Q: How does a binder grip a surface that offers small residues and exposed hydrocarbon, bordered by charges? That is the problem at this site on a BLUF domain-containing protein from Sphingomonas.

The target sequence: MRQIIYASTANATSAANLAPEILRGARAINGISGITGLLCATGDRFMQLLEGPEDSVASAMERIAADSRHRDIDVMIDRDIAGRAFGDWSMAYREKGLPAEALAERIAVSLVDASPEIAERFRAFIG

The starting minibinder, 83 residues long: SYKKYSEGLKDALMNNPKLGAEIAKLMDGKTEEEAKEIFKELLKDAKKEDAEEMLKEFKKYGSPSDKRGNQFVEILEEYIASQ

A: It has to cover the nonpolar parts while accommodating the polar rim. The target presents Gly25, Ala28, Ile29 and Ile32 along a helix, with Arg24, Asp55, Arg84 and Asp88 around them. All structures and effects on binding here are computed, not measured, reflecting how a structure predictor judges the interface. Each trial alters the template, the best binder so far.

Q: What about valine in place of Phe58, which lies against the target's Ala28, Ile29 and Ile32?

A: It ranks worse, and no reliable complex is predicted. Valine is probably too short to cover the patch that the ring spans.

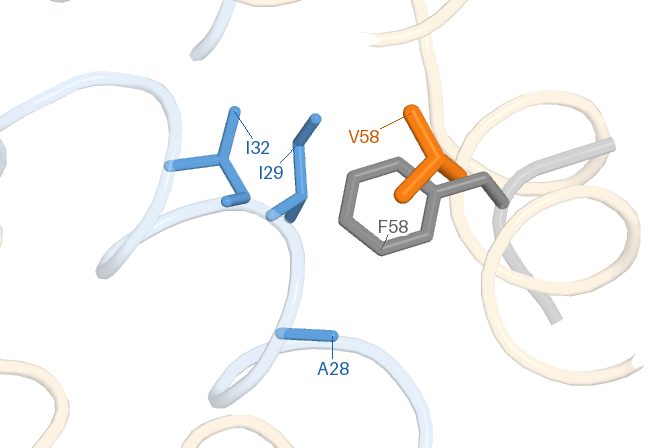
Valine in place of Phe58 near the target's Ala28, Ile29 and Ile32, with the old side chain gray, the new one orange and target residues blue. Each close-up shows one of several predicted models, with close polar atoms joined by dashes; the discussion ignores those that don't recur across predictions.

Q: And isoleucine in place of Ala21, which rests on the target's Asp88 from helix 2?

A: This ranks worse, leaving the binder's placement uncertain. A branched hydrocarbon may crowd that charged loop.

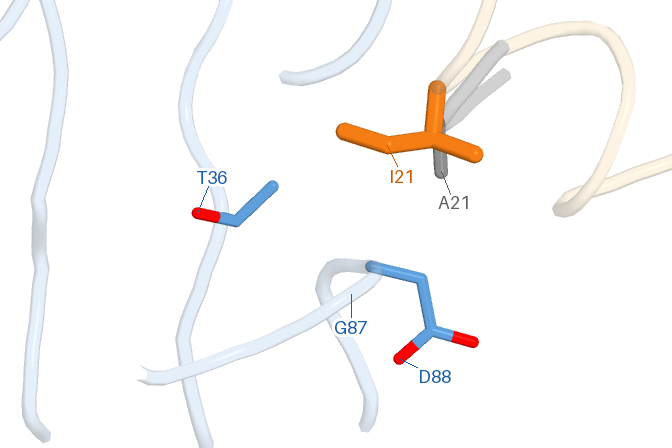
Isoleucine in place of Ala21, near the target's Thr36, Gly87 and Asp88.

Q: Loop residue Asp28 forms a salt bridge with the target's Arg84. What does tyrosine do there?

A: The design ranks worse and has no dependable docking. Losing the complementary charge is a likely cause, though the added bulk could contribute.

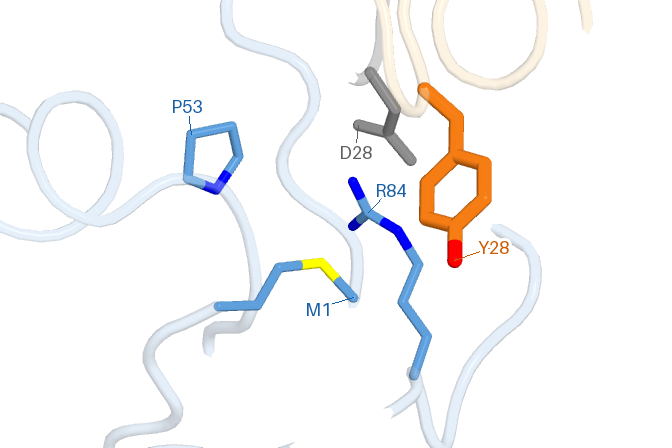
Tyrosine in place of Asp28, near the target's Met1, Pro53 and Arg84.

Q: How about isoleucine in place of Gly62, a loop residue grazing the target's Ile29 and Arg63?

A: The ranking hardly moves. Ile62 packs against target Ile29 and binder Asp66 against target Ser59, while binder Ser63 leaves target Arg63. The changes may cancel.

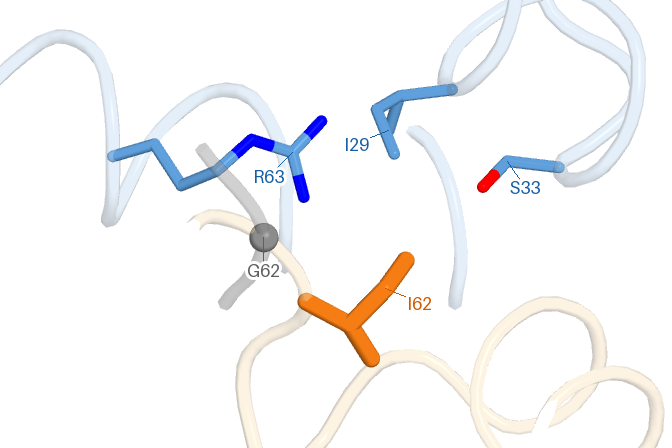
Isoleucine in place of Gly62, near the target's Ile29, Ser33 and Arg63.

Q: Phe72, in helix 5, touches the target's Ile32. What follows with leucine in its place?

A: It ranks far worse, with no convincing complex. Hydrophobicity alone seems insufficient: the broad ring may both enclose Ile32 and support the binder's core.

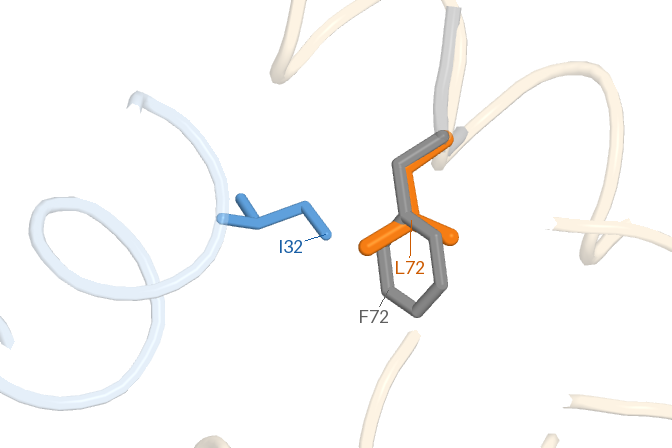
Leucine in place of Phe72, near the target's Ile32.

Q: Take glycine in place of Ser65, a loop residue hydrogen-bonded to the target's Ser59 and Glu62.

A: It ranks about level. Gly65 only brushes target Asp55 and Ser59, and binder Ser63 shifts from target Arg63 to Ser59. The lost bonds apparently add little, perhaps because water competes for them.

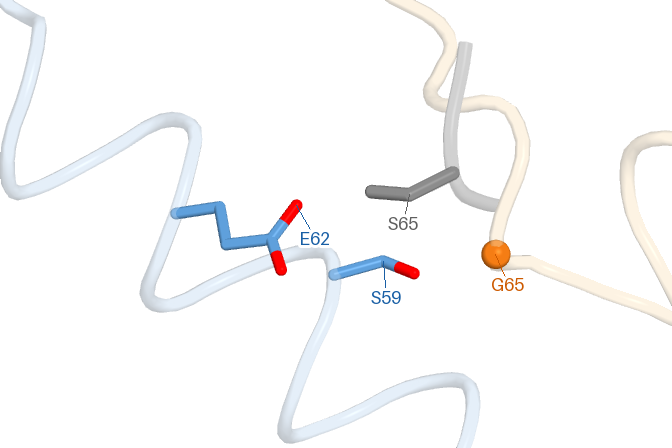
Glycine in place of Ser65, near the target's Ser59 and Glu62.

Q: What about isoleucine in place of Ala35, tyrosine in place of Phe39 and alanine in place of Ser63, together? In helix 3, Ala35 has no lasting target contact and Phe39 meets the target's Ile32; Ser63 meets its Arg63.

A: The combination ranks better and becomes the template. Tyr39 still packs on Ile32 and adds a hydrogen bond to its backbone, while Ile35 and Ala63 make no stable contact. Binder Asp28 gains target Met1, and binder Asp66 gains target Asp55 and Ser56. The new bond could be responsible, but this trial cannot separate the substitutions.

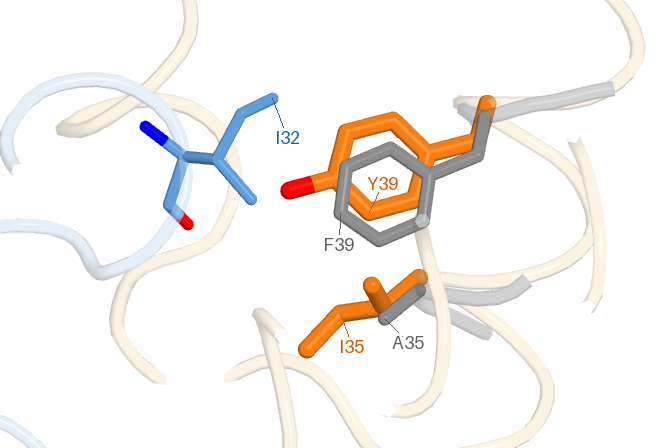
Tyrosine in place of Phe39 and isoleucine in place of Ala35, with the target's Ile32.

Q: Glu57, in helix 4, just reaches the target's Arg24. How does lysine fare in its place?

A: Far worse than the template. Lys57 finds no steady partner, and although binder Arg68 gains target Pro53, the contacts that Asp28 and Asp66 just acquired disappear. Repulsion from Arg24 is a plausible reason.

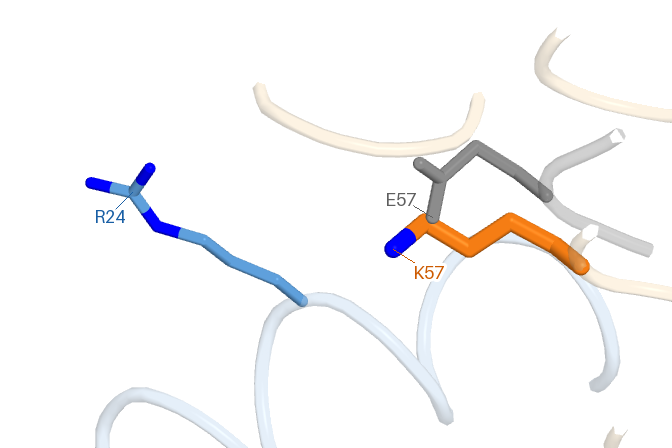
Lysine in place of Glu57, near the target's Arg24.

Q: And tyrosine in place of Arg68, which lies on the target's Ser33, close to the similarly charged Arg84?

A: The ranking is much the same. Tyr68 meets target Pro53, binder Met14 engages target Arg24 and Arg27, and binder Met27 reaches target Ser33. However, the binder's loop loses contacts with target Ser59, and its Asp28 leaves target Met1, perhaps offsetting any relief from repulsion.

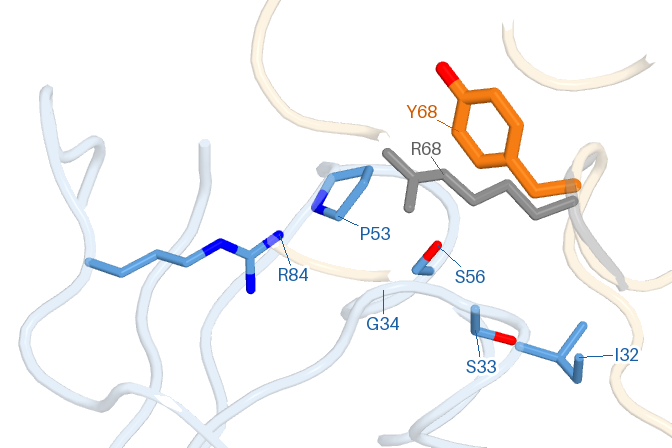
Tyrosine in place of Arg68, near the target's Ile32, Ser33, Gly34, Pro53, Ser56 and Arg84.

Q: What comes of glutamine in place of Tyr61, which covers the target's Gly25 from helix 4?

A: No real change in rank. Gln61 settles against target Ile29 instead, suggesting that this ring is dispensable.

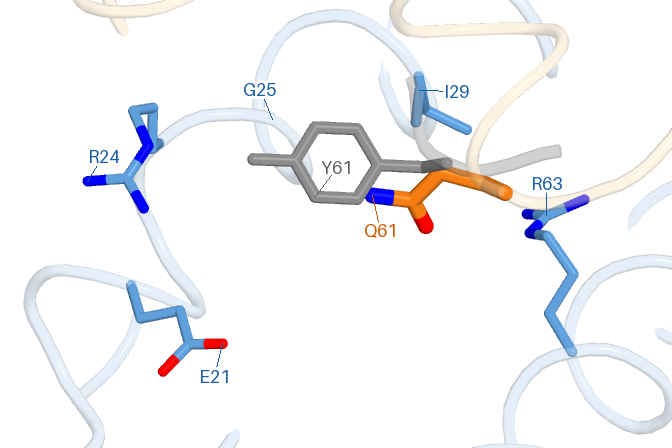
Glutamine in place of Tyr61, near the target's Glu21, Arg24, Gly25, Ile29 and Arg63.

Q: Lys25, in helix 2, touches the target's Arg84 and hydrogen-bonds to its Gly87 backbone. What if arginine replaces it?

A: The two rank alike. Arg25 loses the Arg84 contact but keeps the bond, which either side chain can evidently donate.

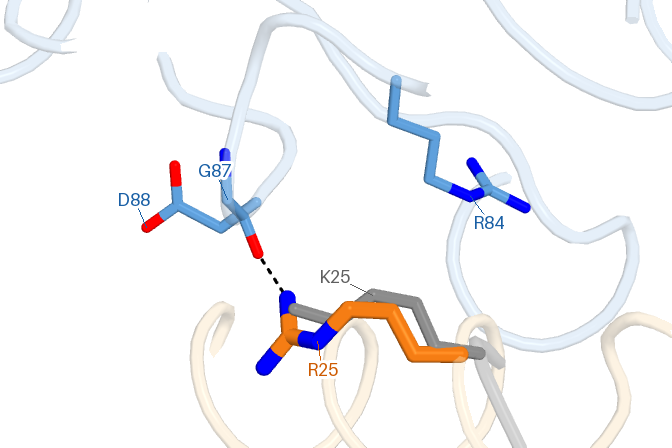
Arginine in place of Lys25, near the target's Arg84, Gly87 and Asp88.

Q: What about leucine in place of Glu57, with its glancing contact to the target's Arg24?

A: That ranks better and is carried forward. Leu57 packs onto target Gly25, whose lack of a side chain leaves the helix surface open. A negative charge thus appears unnecessary; leucine probably supplies nonpolar cover without lysine's repulsion.

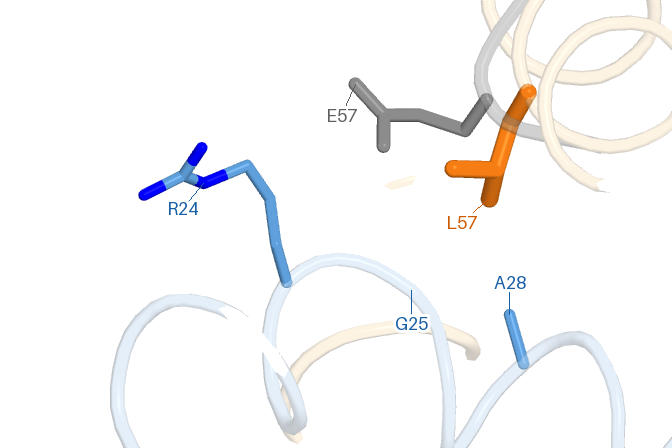
Leucine in place of Glu57, near the target's Arg24, Gly25 and Ala28.

Q: Consider methionine in place of Phe58, asparagine in place of Ser65 and glutamine in place of Asp66. Phe58 spans the target's Ala28, Ile29 and Ile32, Ser65 now skims its Ser59, and Asp66 hydrogen-bonds to its Ser33 while touching Asp55 and Ser56.

A: Together they rank far worse. Met58 loses Ala28, Asn65 bonds to target Ser59 and Glu62, and Gln66 keeps Ser33 but otherwise moves to Ser59. Despite some gains elsewhere, binder Leu57 leaves target Gly25 and binder Ile23 leaves target Ile32. Poorer nonpolar packing would fit the valine result at 58, but no substitution can be blamed individually.

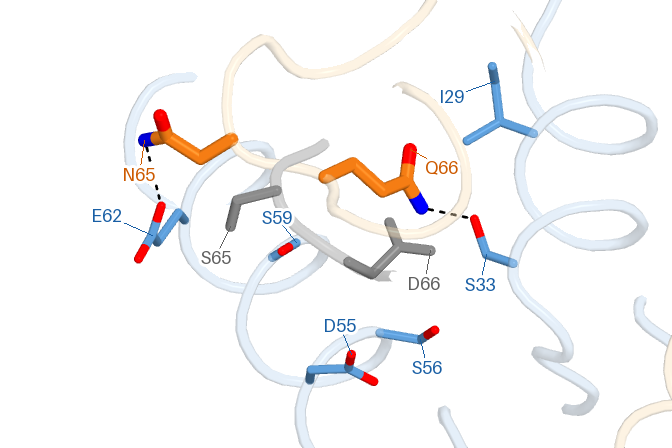
Glutamine in place of Asp66 and asparagine in place of Ser65, near the target's Ile29, Ser33, Asp55, Ser56, Ser59 and Glu62.

Q: And leucine in place of Met54, a helix 4 residue with only a faint touch on the target's Ala28?

A: This ranks better, giving a new template. Leu54 has no persistent target contact, though binder Met14 now meets target Arg24. The contacts leave the gain largely unexplained; leucine might improve the binder's internal packing.

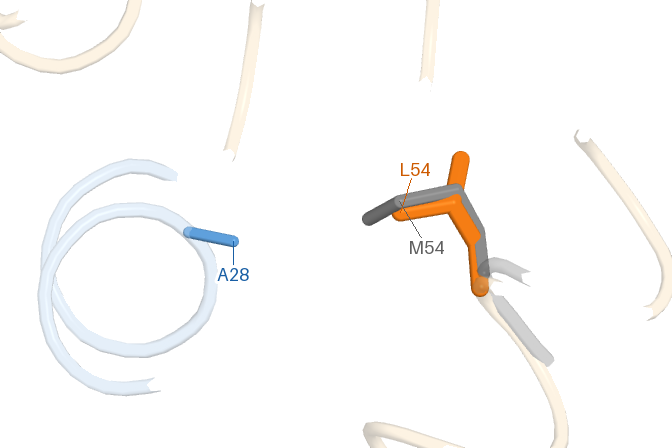
Leucine in place of Met54, near the target's Ala28.

Q: Tyr39 packs on the target's Ile32 and bonds to its backbone. What happens with phenylalanine in its place?

A: The result ranks far worse. Phe39 has no steady target contact, and the binder also loses its contacts from Asp28 to target Met1 and from Asp66 to target Asp55 and Ser56. Since only the hydroxyl is removed, its bond likely helps seat the whole binder.

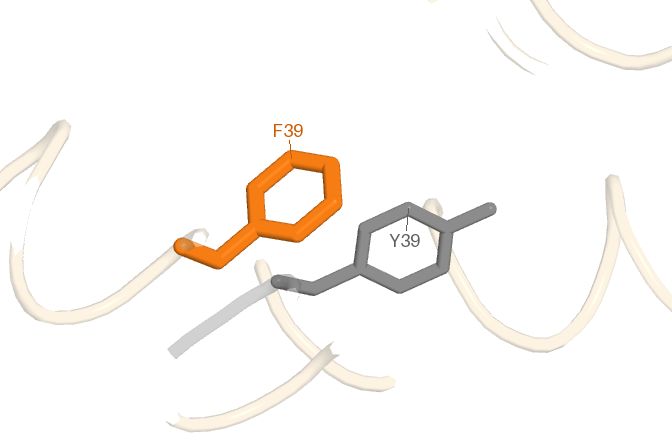
Phenylalanine in place of Tyr39, with the old binder laid onto the new pose and no target residue close enough to draw.

Q: How about arginine in place of Leu13, serine in place of Phe58 and glycine in place of Ala63? Leu13, in helix 1, packs on the target's Ala28 and shares a backbone hydrogen bond with it; Phe58 covers its Ala28, Ile29 and Ile32; Ala63 grazes its Arg63.

A: This set ranks far worse and yields no trustworthy placement. Polar groups probably suit that nonpolar patch poorly, and glycine may loosen the loop, but their shares are unresolved.

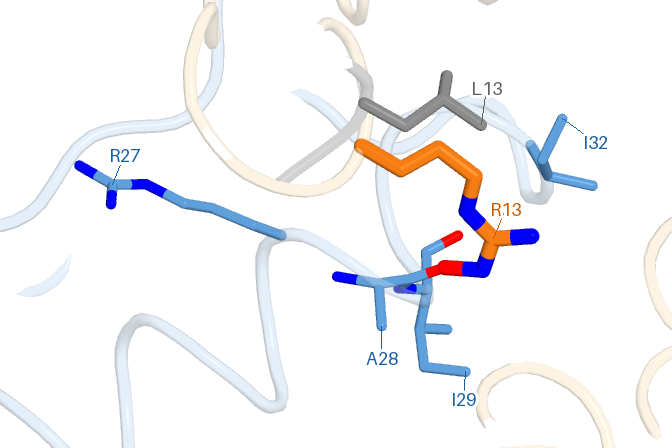
Arginine in place of Leu13, near the target's Arg27, Ala28, Ile29 and Ile32.

Q: Which design is best overall?

A: The template carrying Ile35, Tyr39, Leu54, Leu57 and Ala63. It ranks far better than the start, with a confidently predicted interface.

Its sequence: SYKKYSEGLKDALMNNPKLGAEIAKLMDGKTEEEIKEIYKELLKDAKKEDAEELLKLFKKYGAPSDKRGNQFVEILEEYIASQ

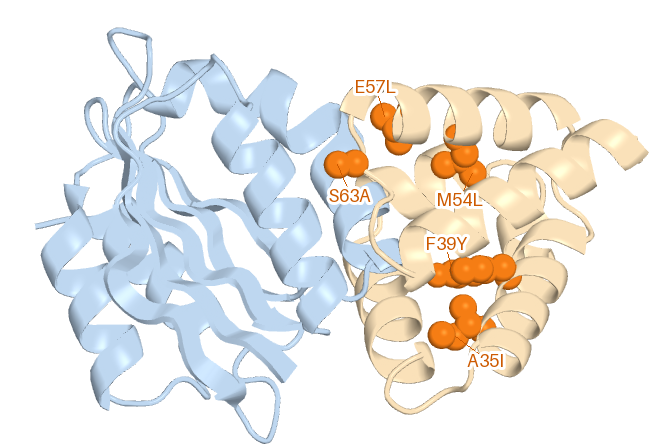
The whole final complex, with the target pale blue, the binder pale orange and side chains that differ from the start as orange spheres.

Q: What does this target want from a binder?

A: The predictions favor nonpolar cover over its Ala28, Ile29 and Ile32, with aromatic rings at binder positions 58 and 72, and tyrosine at 39 to bond to the Ile32 backbone. They also favor leucine at 57 over target Gly25, leucine at 54, a small residue at 21 and aspartate at 28 facing target Arg84. Binder Leu13 and Asp66 make persistent contacts, though neither is tested alone. Positions 25, 61, 62, 65 and 68 tolerate the single substitutions tried.

They argue against shrinking the rings at 58 or 72, removing the hydroxyl at 39, adding bulk at 21, giving up the salt bridge at 28, or placing a positive charge at 57 beside the target's Arg24.